A lone histidine sits among the acidic and hydrophobic side chains of a largely helical site on the target, an RNA polymerase sigma-70 region 2 domain-containing protein from Caproicibacter fermentans. The binder is a 114-residue nanobody, numbered sequentially rather than by an antibody scheme. Every structure and outcome described here is computed, and none rests on a binding measurement.

Target sequence: MLIFFLSMLETDEDKNKFTLLYEKYRKLLFYVANQILKDDYLSEDAVHQTFLKIIDNLEKISEVDCHKTKSYLHHILLSSATNIYYNL

Starting nanobody: QVQLQESGGGLVQAGGSLRLSCAASGSNISDYFMGWYRQAPGKQREFVAISGLDASRYAGSVKGRFTISRDNAKNTVYLQMNSLEPEDTAVYYCNVIRSRTAYWGQGTQVTVSA

Structure prediction before any mutation:
């Protein structure tokens, strides 16, 4: 999955920043999604939809490892997981 | 398992338009990331467009000319291709991306003549 996301980015700087975000937060976001969806496949879809939105907003993230960035990703994940849940 | 069937390819003159369709079976596409990739002769397969649940993204070379869309009732994703150029000539593949698995269609040929 990471390879598919990186194919959508043009600069090495953006690819590096996204890779760090993905590796730092992927497992946490999966855990949060799974508490709502209770399904591993749907939870991965919620996580990957979150990172797709991050691609379009990558310039809004200045630091990978900070509370502001974690809260931002968490908010997007909750929106994505809730959307999936109500479409079940 | 998801099965994908592309259609709508063909021969078109430069400046023309085509609309590709990708009909999915085996699962409801509303739950998946759906995308289009293309492969020209002698080149690697390259990203064209992707549609998630509420976001879309395009390759820089097609932005403003191509539009991805979905019809969940027909379980189908579309690629509207406008202002076609000879460099757009390729086999176009749709895919479904879920978890760590990508399912691919067989491809549809698009040929743009000068």

That histidine, target His48, lies between Glu44 and Asp45 on one side and Leu52, Ile55 and Asp56 on the other, with Phe4 and Met8 nearby. Edited residues always belong to the binder, and the residues they touch to the target. Each trial is compared with the working design, the best so far, which is initially the starting nanobody.

## Trial 1

Ile50→Leu and Asp54→Glu in CDR2 accompany Ser99→Glu in CDR3. Ile50 rests on target Met8, Asp54 hydrogen-bonds to Gln49 and pairs with Lys53, and Ser99 touches Tyr41 and hydrogen-bonds to Glu44. The variant comes out behind in the prediction, with no reliable placement on the target. Repulsion between the new Glu99 and target Glu44 is one possible cause.

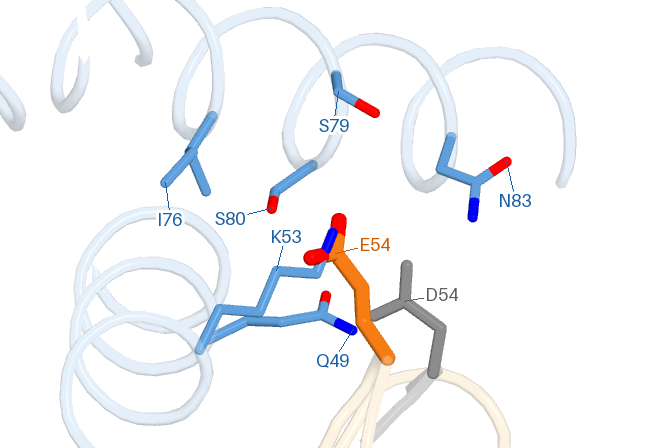
Asp54→Glu is overlaid on the earlier pose near target Gln49 and Lys53, with the old side chain gray, the new one orange and target residues blue. Each close-up shows one of several predicted models, with close polar atoms joined by dashes; the discussion ignores those that don't recur across predictions.

## Trial 2

Gly52→Tyr and Ala55→Tyr enlarge CDR2 residues that only graze target Leu52 and, for Ala55, Asp56. The pair comes out ahead in the prediction and enters the working design. Tyr52 lies against Asp45 and hydrogen-bonds to it, while Tyr55 covers Leu52 and Asp56 and hydrogen-bonds to the latter. Rings that fill space and offer hydroxyls to carboxylates plausibly outweigh the loss of binder Asp54's salt bridge to Lys53.

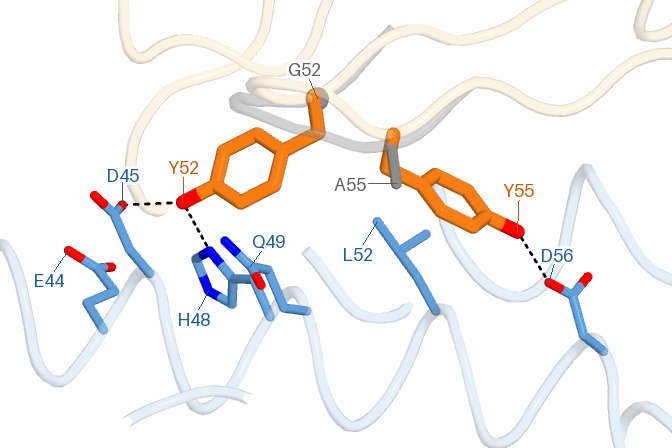
Gly52→Tyr and Ala55→Tyr are shown near target Asp45, Leu52 and Asp56, with the old binder overlaid on the new pose.

## Trial 3

Tyr52→Glu, Leu53→Met and Arg57→Ser all fall in CDR2. Tyr52 bonds to target Asp45, Leu53 skims Gln49, and Arg57 leans on Ile55 and pairs with Asp56. In the prediction this combination comes out behind, and its pose is uncertain. Glu52 would face a like charge, and Ser57 cannot form a salt bridge.

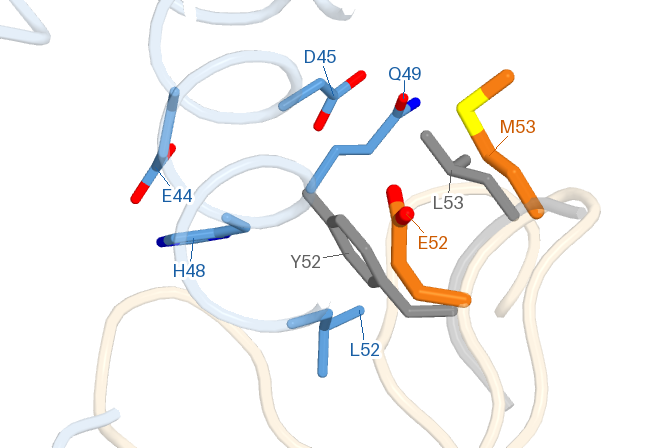
Tyr52→Glu and Leu53→Met are overlaid on the earlier pose beside target Asp45 and Gln49.

## Trial 4

The edits are Ile50→Met, Tyr52→Phe and Ser99→Lys. Ile50 contacts target Met8, Tyr52 bonds to Asp45, and Ser99 now only brushes Met1 and Glu44. The prediction puts the variant about level, so the working design stays. Met50 reaches Phe4, Met8 and Leu52, Phe52 lies on Asp45, Gln49 and Leu52, and Lys99 hydrogen-bonds to Tyr41. Either the hydroxyl at 52 matters little or the added contacts compensate for it.

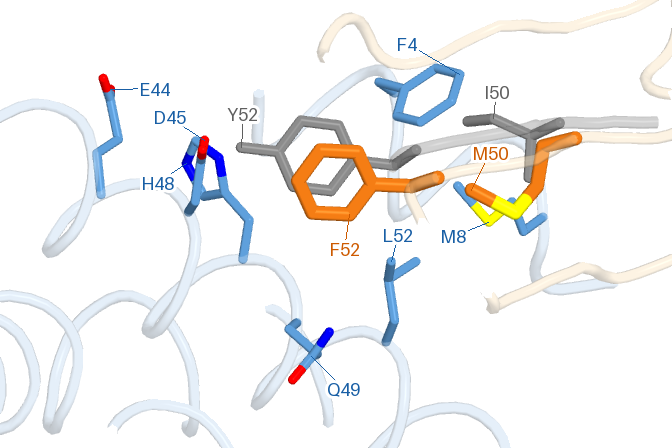
Tyr52→Phe and Ile50→Met appear with target Phe4, Met8, Asp45, Gln49 and Leu52.

## Trial 5

Phe33→Leu in CDR1 is paired with Arg57→Leu. Phe33 sits against target His48 and Leu52, and Arg57 against Ile55 and Asp56. The variant comes out far behind in the prediction. No dependable pose emerges, perhaps because an aromatic face and a salt bridge disappear together.

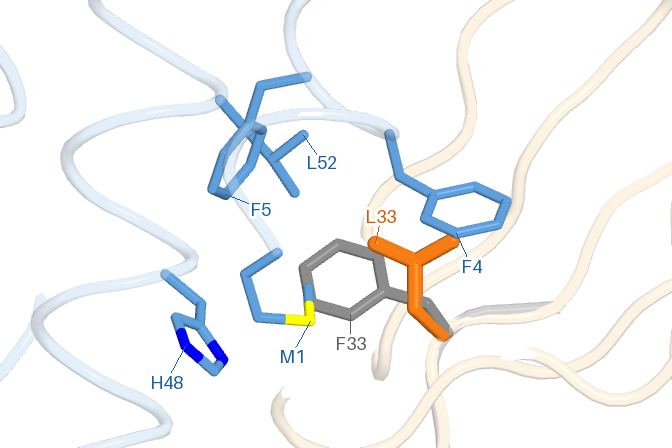
Phe33→Leu is overlaid on the earlier pose among target Phe4, His48 and Leu52.

## Trial 6

Tyr52→Trp and Tyr55→Thr replace the residues that hydrogen-bond to target Asp45 and Asp56. This pair comes out behind in the prediction and cannot be placed with confidence. Tryptophan may be too bulky, or threonine too short to cover Leu52 and reach Asp56.

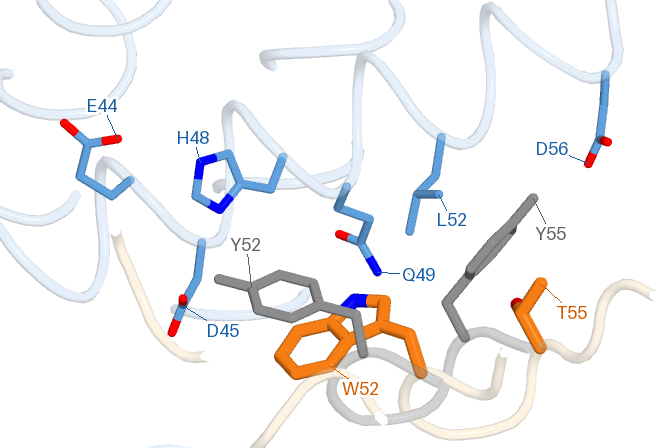
Tyr52→Trp and Tyr55→Thr are drawn near target Asp45, Leu52 and Asp56.

## Trial 7

Leu53→Arg and Ser99→Gly alter residues with only glancing contacts, the first with target Gln49 and the second with Met1 and Glu44. The variant comes out ahead in the prediction, and both edits are kept. Arg53 forms a salt bridge with Asp45, while Gly99 remains peripheral. The charge pair is the likelier explanation, although neither edit is tested alone.

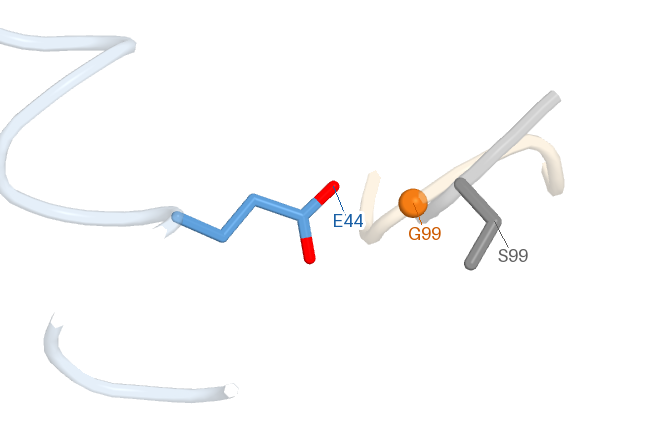
Ser99→Gly is shown beside target Glu44.

## Trial 8

Tyr32→Asp in CDR1 and Ser56→Thr in CDR2 change residues with no persistent target contact. Together they come out ahead in the prediction and join the working design. Neither new residue engages the target steadily, so the contacts leave the gain unexplained.

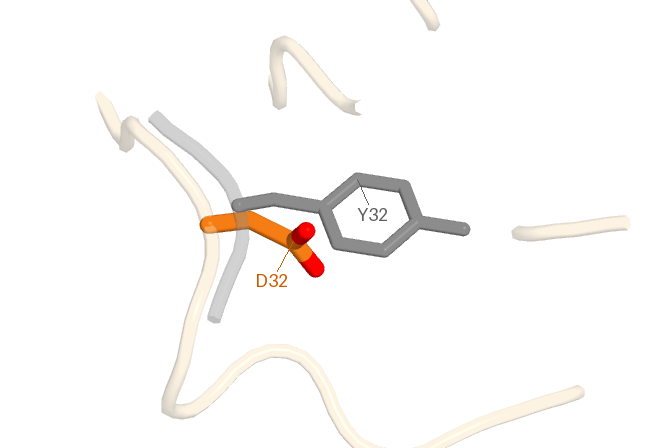
Tyr32→Asp is shown with no target residue close enough to draw.

## Trial 9

Tyr52→Gly, Tyr55→Ile and Arg57→His are made together. The tyrosines cover target His48 and Leu52 and bond to Asp45 and Asp56. Arg57 lies along Met8 and Ile55, hydrogen-bonds to the Met8 backbone and pairs with Asp56. The result comes out far behind in the prediction, without a trustworthy pose. Removing so much of CDR2's packing and hydrogen bonding probably leaves the loop poorly anchored.

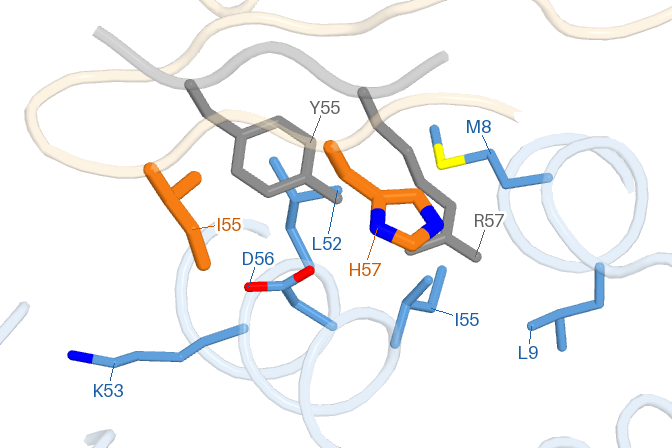
Arg57→His and Tyr55→Ile appear with target Met8, Leu52, Ile55 and Asp56.

## Trial 10

Asp31→Phe, Ile50→Val and Ala102→Gln span the CDRs. Asp31 grazes target Tyr41, Ile50 touches Phe4 and Met8, and Ala102 has no lasting contact. The set comes out ahead in the prediction and is carried forward. Phe31 still only grazes Tyr41, Val50 keeps Met8 alone, and Gln102 stays clear. Binder Arg53 now settles against Asp45 and Gln49, suggesting an indirect improvement in fit that cannot be assigned to one edit.

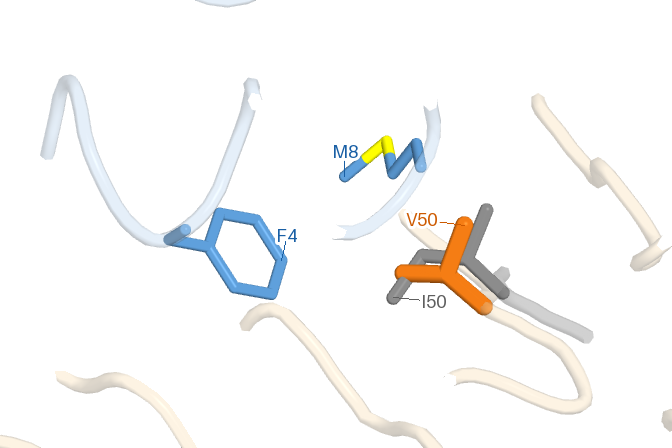
Ile50→Val is shown with target Phe4 and Met8.

## Trial 11

Phe33→Leu is combined with Tyr55→Arg. Phe33 now nestles among target Met1, Phe4, Phe5, His48 and Leu52, while Tyr55 covers Leu52 and bonds to Asp56. In the prediction the pair comes out far behind. Leu33 retains only Phe4 and Leu52, and Arg55 lies against the like-charged Lys53. Poorer filling and repulsion could both contribute.

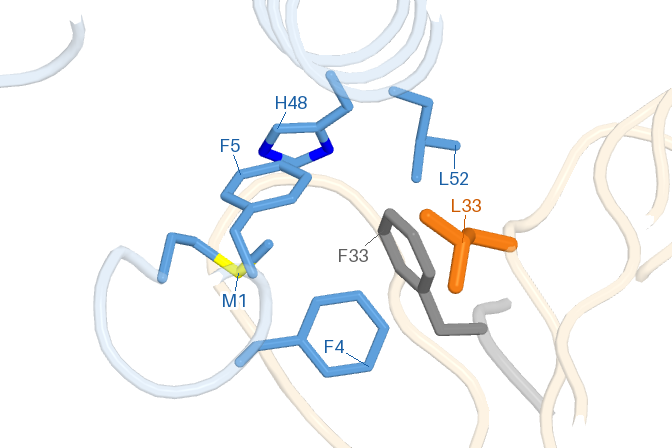
Phe33→Leu is drawn among target Met1, Phe4, Phe5, His48 and Leu52.

## Trial 12

Phe33→Met and Tyr55→Leu exchange the same rings, one beside target His48 and one beside Asp56, for aliphatic chains. The variant comes out far behind in the prediction. Met33 touches only Phe4, and Leu55 meets Leu52 and Lys53 without bonding to Asp56. Despite contacts gained elsewhere, including binder Asp32 to target Tyr41, hydrophobicity alone seems insufficient to replace the rings.

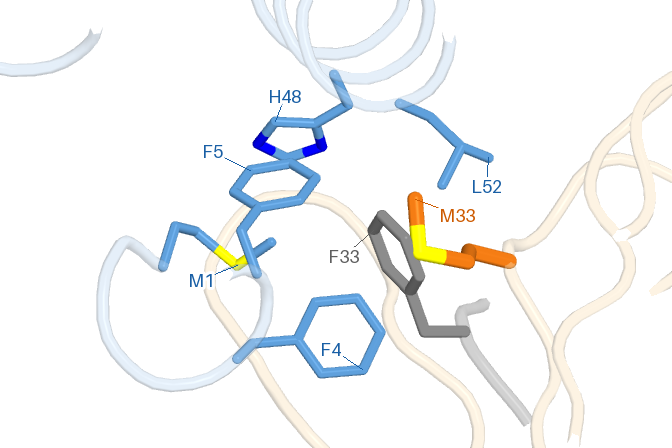
Phe33→Met appears with target Met1, Phe4, Phe5, His48 and Leu52.

## Trial 13

Phe31→Lys and Phe33→Asp put charges into CDR1, where Phe31 skims target Tyr41 and Phe33 fills the space between Phe4, His48 and their neighbours. These edits come out far behind in the prediction. Lys31 finds no steady partner, and Asp33 touches Phe4 and hydrogen-bonds to His48. That bond probably cannot repay the lost packing and the cost of a charge in largely nonpolar surroundings.

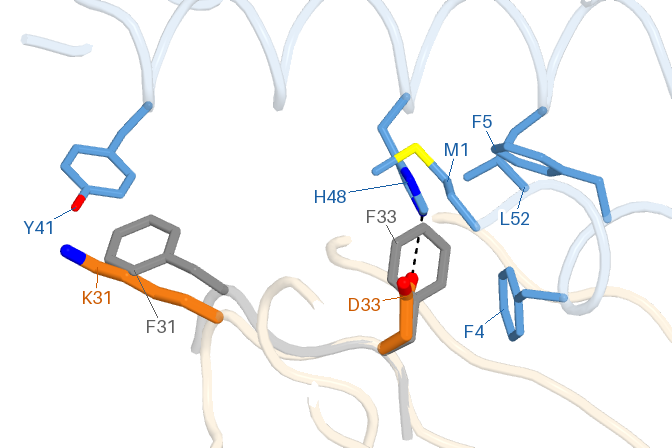
Phe33→Asp and Phe31→Lys are shown with target Phe4, Tyr41, His48 and Leu52.

## Trial 14

Tyr55→Arg and Arg57→Asn accompany Arg100→Lys in CDR3. Tyr55 and Arg57 both engage target Asp56, Arg57 also holds Met8 and Ile55, and Arg100 sits near the like-charged Arg26. The prediction has this variant far behind. Arg55 touches Leu52 and pairs with Asp56, but Asn57 merely brushes Ser7, and Lys100 meets Glu44 while remaining near Arg26. Binder Phe33 loses Leu52, and binder Tyr37 loses Ser7. A relocated salt bridge apparently does not make up for the lost contacts.

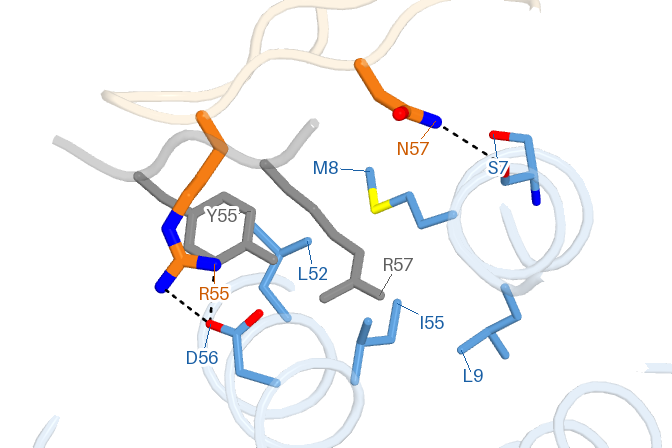
Tyr55→Arg and Arg57→Asn are drawn near target Ser7, Met8, Leu52, Ile55 and Asp56.

## Trial 15

Phe33→Leu, in the cluster around target Phe4 and His48, is paired with Ala59→Ile, at a CDR2 position that grazes Glu10. The variant comes out far behind in the prediction. Ile59 rests on Glu10, while Leu33 keeps Phe4, His48 and Leu52 but loses Met1 and Phe5. Binder Tyr52 and Arg53 also pack less fully, so the smaller residue at 33 may loosen the surrounding interface.

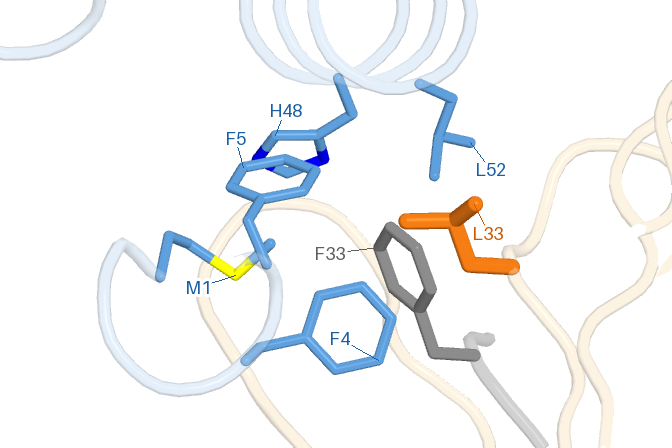
Phe33→Leu is shown against target Met1, Phe4, Phe5, His48 and Leu52.

## Trial 16

Arg53→Tyr and Arg57→Lys replace the arginines paired with target Asp45 and Asp56. Arg53 also touches Gln49, and Arg57 holds Met8 and Ile55. Together the edits come out far behind in the prediction. Tyr53 touches Gln49 and hydrogen-bonds to Asp45, but offers no charge. Lys57 preserves the packing and salt bridge but not the Met8 backbone bond, and binder Val50 loses Met8. Arginine's combination of charge and multiple hydrogen-bond donors may matter at either position.

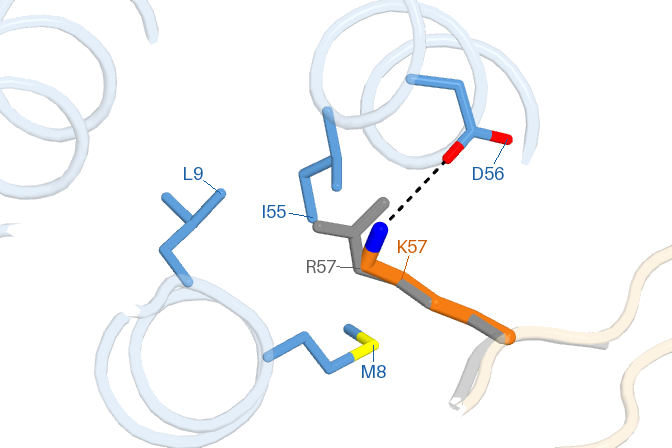
Arg57→Lys appears with target Met8, Leu9, Ile55 and Asp56.

## Trial 17

Phe33→Leu is joined by Arg100→Leu. Phe33 spans target Met1, Phe4, Phe5, His48 and Leu52, and Arg100 lies near Arg26. This variant comes out far behind in the prediction. Leu33 holds only Phe4, Leu100 skims Met1, and binder Tyr52 and Arg53 again lose packing. Any relief of charge repulsion seems too small to offset the looser fit.

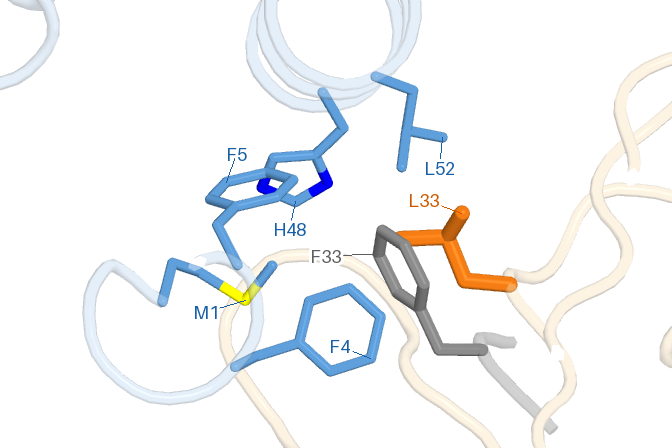
Phe33→Leu is drawn with target Met1, Phe4, Phe5, His48 and Leu52.

## What the target asks of a binder

The best design is the one from trial 10, which also carries the edits of trials 2, 7 and 8. It comes out far ahead of the start in the prediction, with a confidently modelled interface.

Final nanobody: QVQLQESGGGLVQAGGSLRLSCAASGSNISFDFMGWYRQAPGKQREFVAVSYRDYTRYAGSVKGRFTISRDNAKNTVYLQMNSLEPEDTAVYYCNVIRGRTQYWGQGTQVTVSA

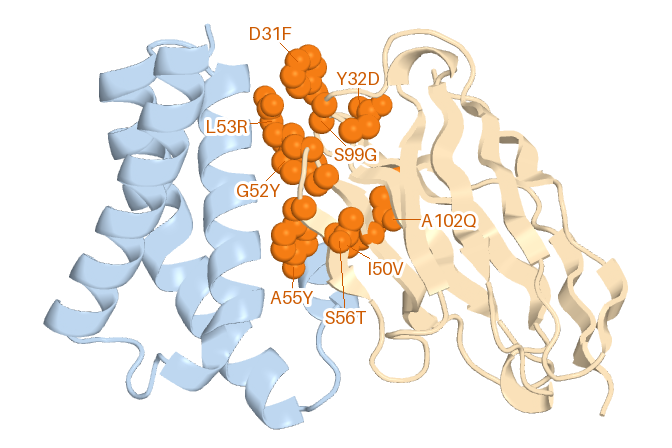
The final complex shows the target in pale blue, the binder in pale orange and side chains that differ from the start as orange spheres.

The predictions favor aromatic packing around target Phe4, His48 and Leu52, flanked by partners for the aspartates. Binder Phe33 fills the centre. Every variant replacing it falls far behind, although each carries another edit too. Tyr52 and Tyr55 cover target Leu52 and hydrogen-bond to Asp45 and Asp56 respectively, and phenylalanine appears tolerable at 52. Arg53 and Arg57 add salt bridges to those same aspartates, with Arg57 also holding the side chain and backbone of Met8.

Around this core, binder Val50 and framework Phe47 provide nonpolar contact with target Met8, Ile97 rests on Phe4, and Tyr37 and the Gly60 backbone hydrogen-bond to Ser7 and Glu10. Valine, isoleucine and methionine all appear workable at 50.

The predictions argue against smaller or charged residues at 33, nonaromatic replacements for Tyr55, giving up either arginine at 53 or 57, and acidic side chains facing target Glu44 and Asp45. Because all edits come in groups, these preferences are inferred from recurring patterns, and whether any design really binds remains unknown.